Researcher: What surface does this 76-residue minibinder cover on its target, transcription elongation factor GreAB from a Clostridiales bacterium?

Target: MADSIFITNHDRKRLKELLTTQISSEEALGPHVRKLENEINKATIIHPDQADSKLITMNSVILLSLDGADMELSLVYPNEAEVSENKVSILSPIGTAILGYSEGDTIQWDVPSGTTEILIKEIVYQPESAWHDDGDES

Starting binder: SLKAAEKKLKELKKKANKLLKKGKNASKEEVEDLEEEQLDFVDYVEERYGEEGKEIVKEVYLIMEFFFPQYFPKNQ

The two are predicted to dock like this:
Amino acid sequence: MADSIFITNHDRKRLKELLTTQISSEEALGPHVRKLENEINKATIIHPDQADSKLITMNSVILLSLDGADMELSLVYPNEAEVSENKVSILSPIGTAILGYSEGDTIQWDVPSGTTEILIKEIVYQPESAWHDDGDES
Amino acid sequence: SLKAAEKKLKELKKKANKLLKKGKNASKEEVEDLEEEQLDFVDYVEERYGEEGKEIVKEVYLIMEFFFPQYFPKNQ
Repeated sequence: MADSIFITNHDRKRLKELLTTQISSEEALGPHVRKLENEINKATIIHPDQADSKLITMNSVILLSLDGADMELSLVYPNEAEVSENKVSILSPIGTAILGYSEGDTIQWDVPSGTTEILIKEIVYQPESAWHDDGDES
Repeated sequence: SLKAAEKKLKELKKKANKLLKKGKNASKEEVEDLEEEQLDFVDYVEERYGEEGKEIVKEVYLIMEFFFPQYFPKNQ
């Protein structure tokens, strides 16, 4: 595995601001948030124009396989989380686990009944790629 | 039936979403009720449907993980 994830400079800035607010106002929502902070601090910073289309970035829509059961998730900021629409907060354990991974990657997800594997099957939508394809948006 | 379990899952998602919108305004009792309901539902689905219900159980775990991470040992 790589030593660090890739993150766009825009996402890094917003995530650092979020984590600063979270740490000062919430004491211990979970150790996964601390791991996320560490990953962001170590991350390789790239420009949105340089983001590989298979990279999970903020606001991406991802097709996952959870032990063979397919599910589509959106990776969003906390204010946009919506359980009924599978909009998963970056501050949730699964959200923190997938940021910066790519199509084809496998991640372990421990649940009460045992370990489940998450396979990143497809990046259905990536804002950075969609903006490039249109050519009109910067 | 499995269709009935899927309807219950949809109701749980709606209840969880409402609690998510409340944030700090959610009462301790509302949070505890959701917690018990989710655990009971997982047990029910696993007992009655086994492997056929695994997708439903995984979706409940996604909700539980957000609200009740103490049931999920380290994911990293």

Modeller: Mostly a hydrophobic patch around the target's Met71, Ile94 and Trp109, flanked by Asp67 and Val83. The binder's third helix lies across it, and its first helix reaches Val83. Every structure and binding effect here is a prediction, with no experiment behind it.

Researcher: Would Glu55Arg/Pro73Leu be worth keeping in the binder?

Modeller: Yes, predicted binding improves, making this design the current lead. Arg55 rests on the target's Ala69 as the glutamate did, while Leu73 grazes its Glu27 and Ala28. The pose shifts, and the binder gains a Tyr61 hydrogen bond to target Ser113 but loses Asn75's to Asp110. Neither substitution can be credited alone.

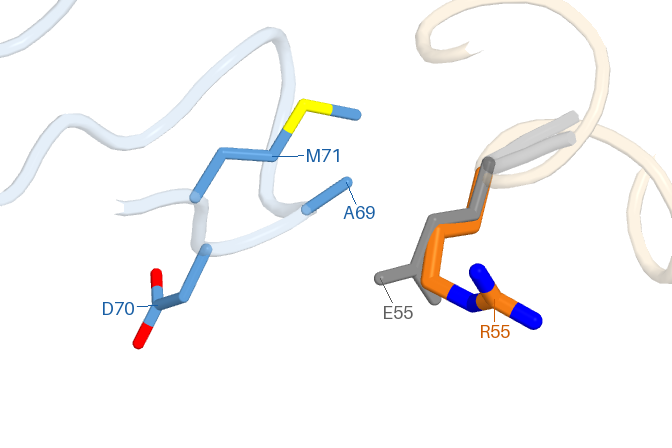
Glu55Arg near target Ala69, Asp70 and Met71, with the old side chain gray, the new one orange and target residues blue. Each close-up shows one of several predicted models, with close polar atoms joined by dashes; the description keeps to bonds found in a majority of the models.

Researcher: Does Leu39Phe/Phe68Glu make a better or a worse binder?

Modeller: Neither; it is predicted to be comparable, so the current lead stays. Phe39 meets the target's Pro112 as leucine did. Position 68 gives up packing against target Pro93 and only brushes His32. The pose moves, and the binder's Tyr71 finds target Leu91, perhaps compensating.

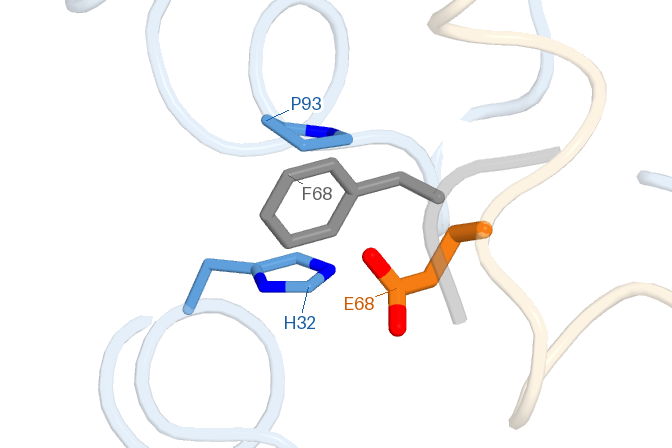
Phe68Glu with target His32 and Pro93.

Researcher: Could Leu62Lys give a tighter hold?

Modeller: No, the modelled hold is far looser, with no reliable placement. The binder's Leu62 sits against target Ile94, and lysine probably forces a charge into that greasy patch.

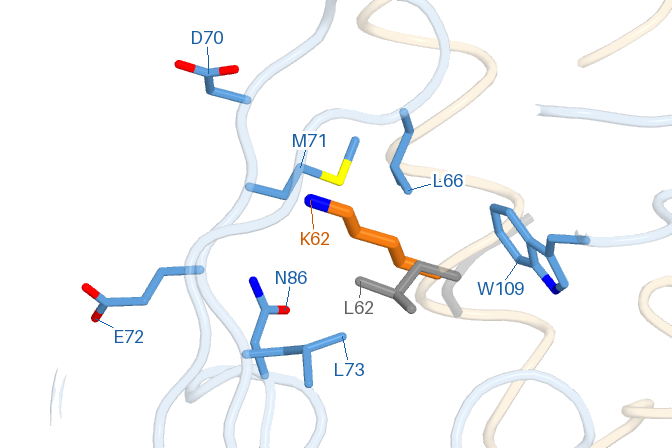
Leu62Lys overlaid on the earlier pose, near target Leu66, Met71 and Trp109.

Researcher: Describe the change in predicted affinity from Glu46Lys/Glu65Lys.

Modeller: Predicted affinity falls sharply, and the pose becomes uncertain. The binder's Glu46 only skims target Ser113, but Glu65 hydrogen-bonds to the target's Trp109 and Ile94 backbone. Lysine cannot accept hydrogen bonds as a carboxylate does, so I suspect position 65, though both changed together.

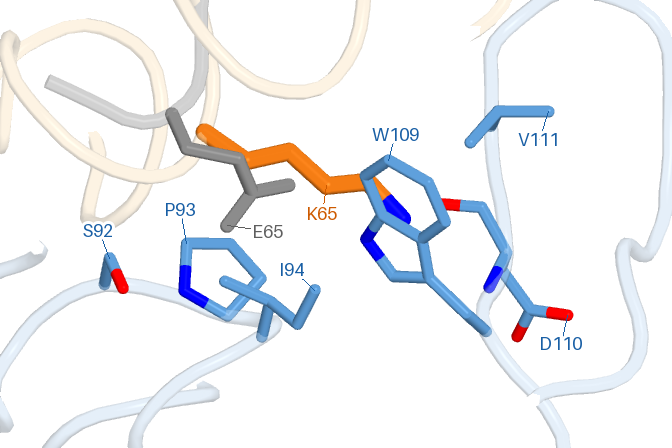
Glu65Lys overlaid on the earlier pose, near target Pro93, Ile94 and Trp109.

Researcher: My colleague thinks Leu73Lys binds more poorly than the current lead. Is that true?

Modeller: Yes, the prediction is weaker binding. Leucine's light touch on target Glu27 and Ala28 disappears, as do distant contacts, including the bond from binder Tyr61 to target Ser113. An uncharged side chain here may help seat the helix.

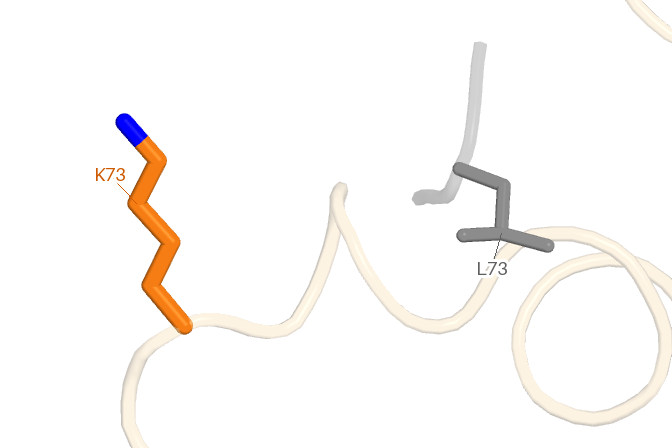
Leu73Lys, with the old binder overlaid on the new pose and no target residue close enough to draw.

Researcher: Would Lys13Ile/Asn17Trp be worth adopting?

Modeller: No, predicted binding declines steeply, leaving no trustworthy pose. Both original residues lean on the target's Val83, and Asn17 hydrogen-bonds to its backbone and to Glu82. A bulky tryptophan probably cannot reproduce those bonds, but Ile13 may share the blame.

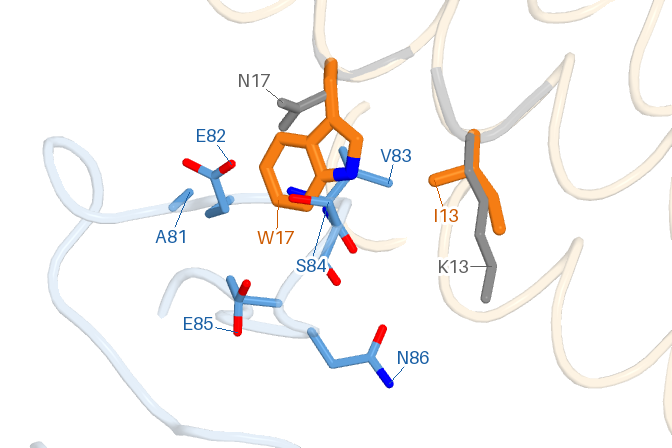
Lys13Ile/Asn17Trp overlaid on the earlier pose, near target Glu82, Val83 and Ser84.

Researcher: Is Phe66Ala/Phe72Asp a better or a worse binder?

Modeller: A worse one, by prediction. The binder's Phe66 covers target Ala81, Glu82, Val83, Lys87 and Val88, whereas alanine scarcely reaches Val83. Position 72 loses just a glancing contact with target Gly30 and Pro31. The missing ring at 66 seems the likelier cause.

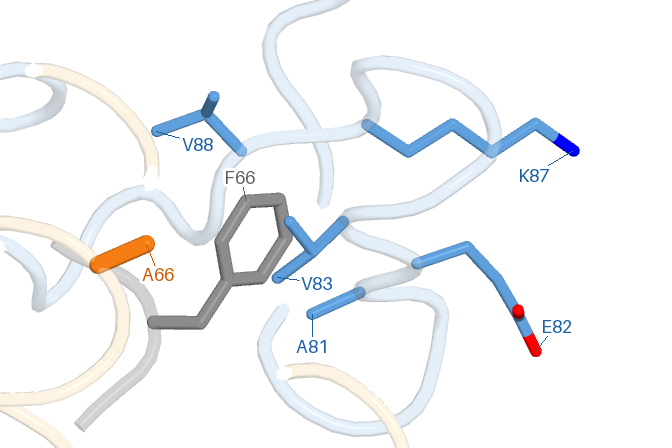
Phe66Ala with target Ala81, Glu82, Val83, Lys87 and Val88.

Researcher: Could Lys13Arg/Phe66Ile tighten the hold?

Modeller: No, a much looser hold is expected, and no dependable pose emerges. Isoleucine is hydrophobic, but its branched shape may fit poorly where the flat ring lay. Arginine could also disturb position 13's contact with target Val83.

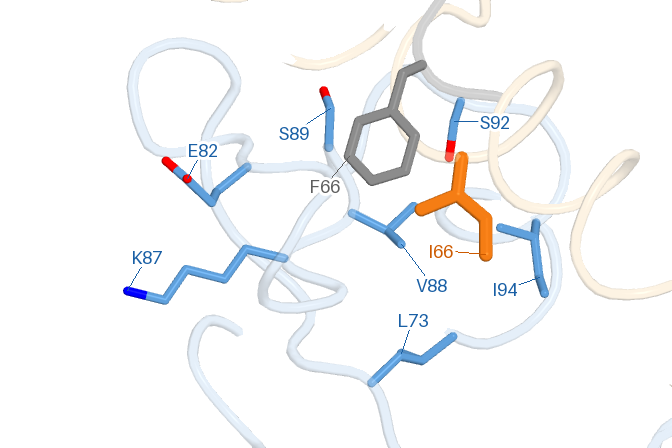
Phe66Ile overlaid on the earlier pose, near target Glu82, Val88 and Ile94.

Researcher: How does predicted affinity respond to Lys13Ser/Glu46Leu?

Modeller: Predicted affinity falls, and the placement is doubtful. Serine lacks the long carbon chain that lysine lays on target Val83, while leucine replaces a glutamate that hardly meets target Ser113. Their separate effects are unresolved.

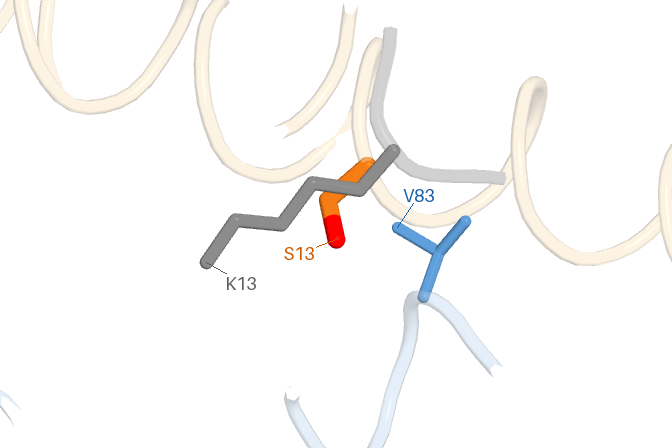
Lys13Ser with target Val83.

Researcher: Is my colleague right that Leu73Tyr binds more poorly than the current lead?

Modeller: No, predicted binding is comparable, and leucine stays. Tyrosine grazes the same target residues, Glu27 and Ala28, although binder Asn17 loses its bond to target Glu82. This edge apparently tolerates a ring better than lysine's charge.

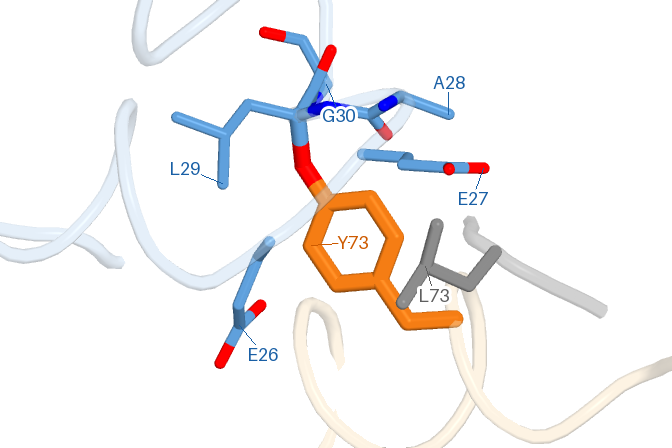
Leu73Tyr near target Glu27, Ala28 and Leu29.

Researcher: Would Lys58Phe/Phe72Ala be worth keeping?

Modeller: Yes, predicted binding improves greatly, and this becomes the current lead. Phe58 lies against the target's Leu66 and Thr116, giving up lysine's salt bridge to Asp67 and hydrogen bond to Thr116. The binder's Lys54 now pairs with Asp67, and its Lys13 gains target Ser84 and Asn86. Ala72 has no lasting contact. A ring plausibly suits this partly hydrophobic site, though trimming position 72 may also help.

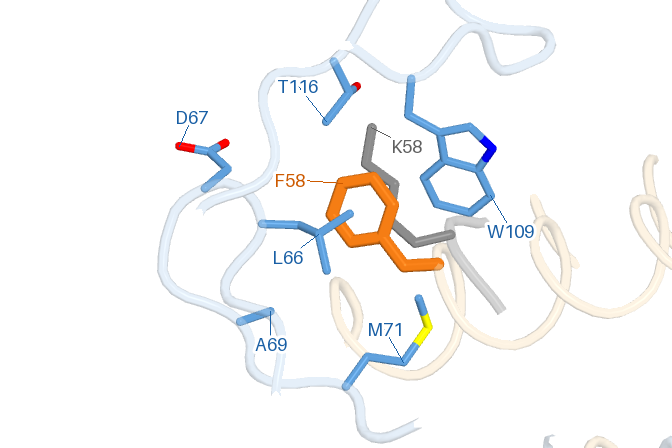
Lys58Phe with target Leu66, Asp67, Met71, Trp109 and Thr116.

Researcher: Does Leu12Ile make the binder better or worse?

Modeller: Far worse in the prediction. Neither side chain touches the target consistently, so direct contacts do not explain it. The binder's Asn17 loses its bond to target Glu82 and its packing on Val83, suggesting that isoleucine, branched close to the backbone, unsettles the first helix.

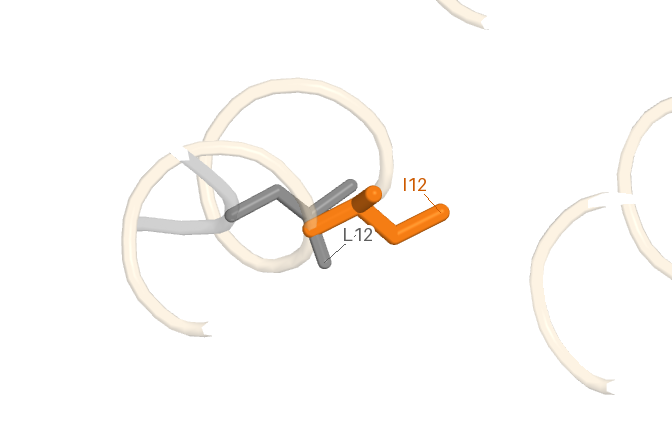
Leu12Ile, with no target residue close enough to draw.

Researcher: Could Lys54Arg/Leu62Glu strengthen the hold?

Modeller: No, the computed hold is far looser, without a credible pose. Arginine could in principle preserve the salt bridge to target Asp67. Glutamate, however, replaces a leucine nestled among target Met71, Val88, Ile94 and Trp109. As with Leu62Lys, burying a charge is the likely problem.

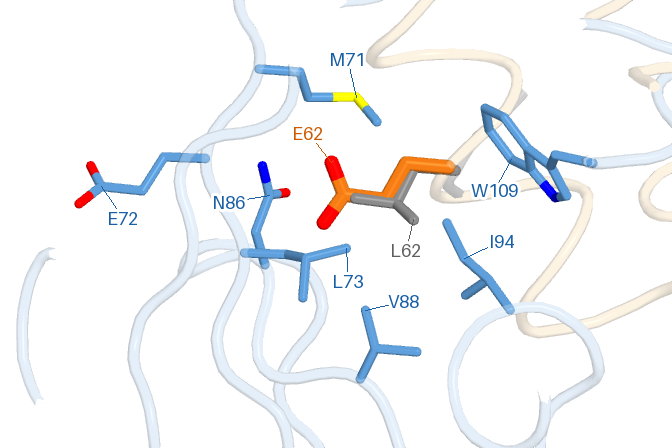
Leu62Glu overlaid on the earlier pose, near target Met71, Val88, Ile94 and Trp109.

Researcher: Describe what Pro69Ile does to predicted affinity.

Modeller: Predicted affinity rises, and this design is now the current lead. Proline made no stable contact, whereas isoleucine packs against the target's Leu29, Leu91 and Ser92. The binder's Phe58 also gains target Met71 and Trp109, though its Lys13 loses Ser84 and Asn86. Added hydrophobic contact probably helps, and removing proline may steady the helix.

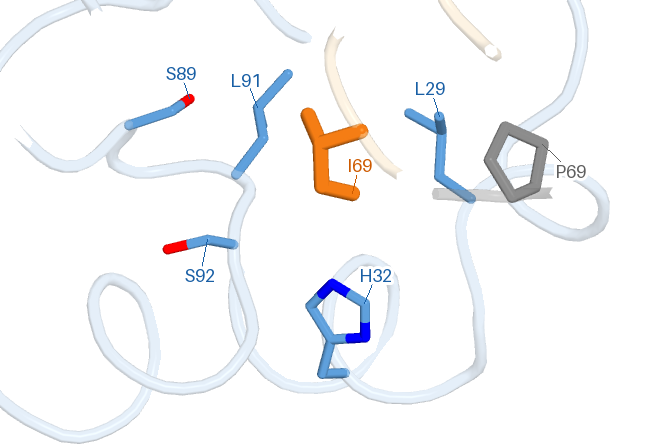
Pro69Ile, with the old binder overlaid on the new pose, near target Leu29, Leu91 and Ser92.

Researcher: My colleague expects Gln76Asn to bind more poorly than the current lead. Do you agree?

Modeller: Yes, predicted binding is much weaker. The binder's terminal glutamine hydrogen-bonds to the backbone of target Gln22 and Ser24. Asparagine, one carbon shorter, seems unable to reach. The binder's Gln70 and Leu73 also lose target Pro78.

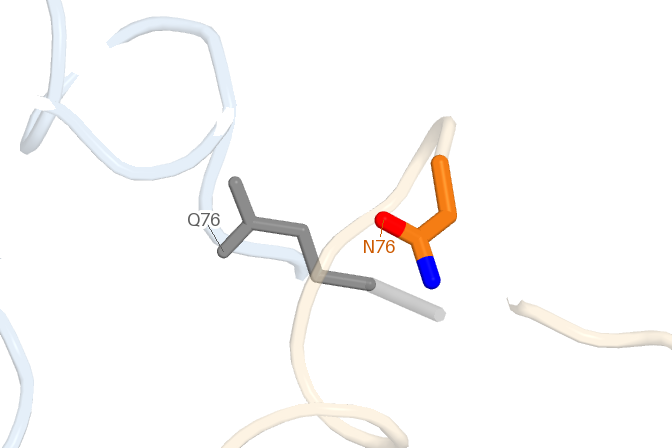
Gln76Asn, with the old binder overlaid on the new pose and no target residue close enough to draw.

Researcher: Would Lys54Asn be worth adopting?

Modeller: Not especially; predicted binding barely changes, so lysine stays. The salt bridge to target Asp67 gives way to a hydrogen bond with that residue's backbone, which apparently serves about as well.

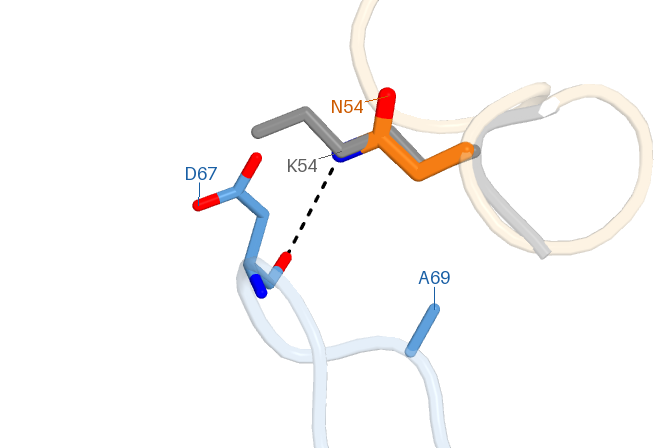
Lys54Asn with target Asp67 and Ala69.

Researcher: Which design is best overall?

Modeller: The one carrying Glu55Arg/Lys58Phe/Pro69Ile/Phe72Ala/Pro73Leu. It is predicted to bind far better than the starting binder, with a confidently modelled interface.

Its sequence: SLKAAEKKLKELKKKANKLLKKGKNASKEEVEDLEEEQLDFVDYVEERYGEEGKRIVFEVYLIMEFFFIQYALKNQ

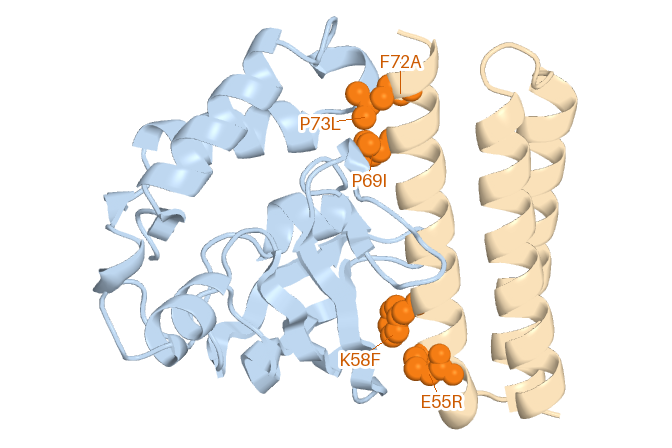
The final complex, with the target pale blue, the binder pale orange and side chains that differ from the start as orange spheres.

Researcher: What does this target want from a binder?

Modeller: The predictions favor a hydrophobic face on the binder's third helix: Leu62 against target Met71, Ile94 and Trp109, Tyr61 and Phe58 beside Trp109, Phe66 by Val83, and Ile69 and Leu73 against Leu29 and Leu91.

They also favor polar anchors on the binder: Glu65 for target Ile94 and Trp109, Asn17 for Glu82, a full-length Gln76 for Gln22 and Ser24, and lysine or asparagine at 54 for Asp67. Lys13 stays against target Val83, although the evidence for binder positions 13, 17, 58, 65 and 66 comes from paired substitutions.

They disfavor charge at 62, lysine at 73, a shorter side chain at 76 and isoleucine at 12, and probably lysine at 65 or loss of the ring at 66.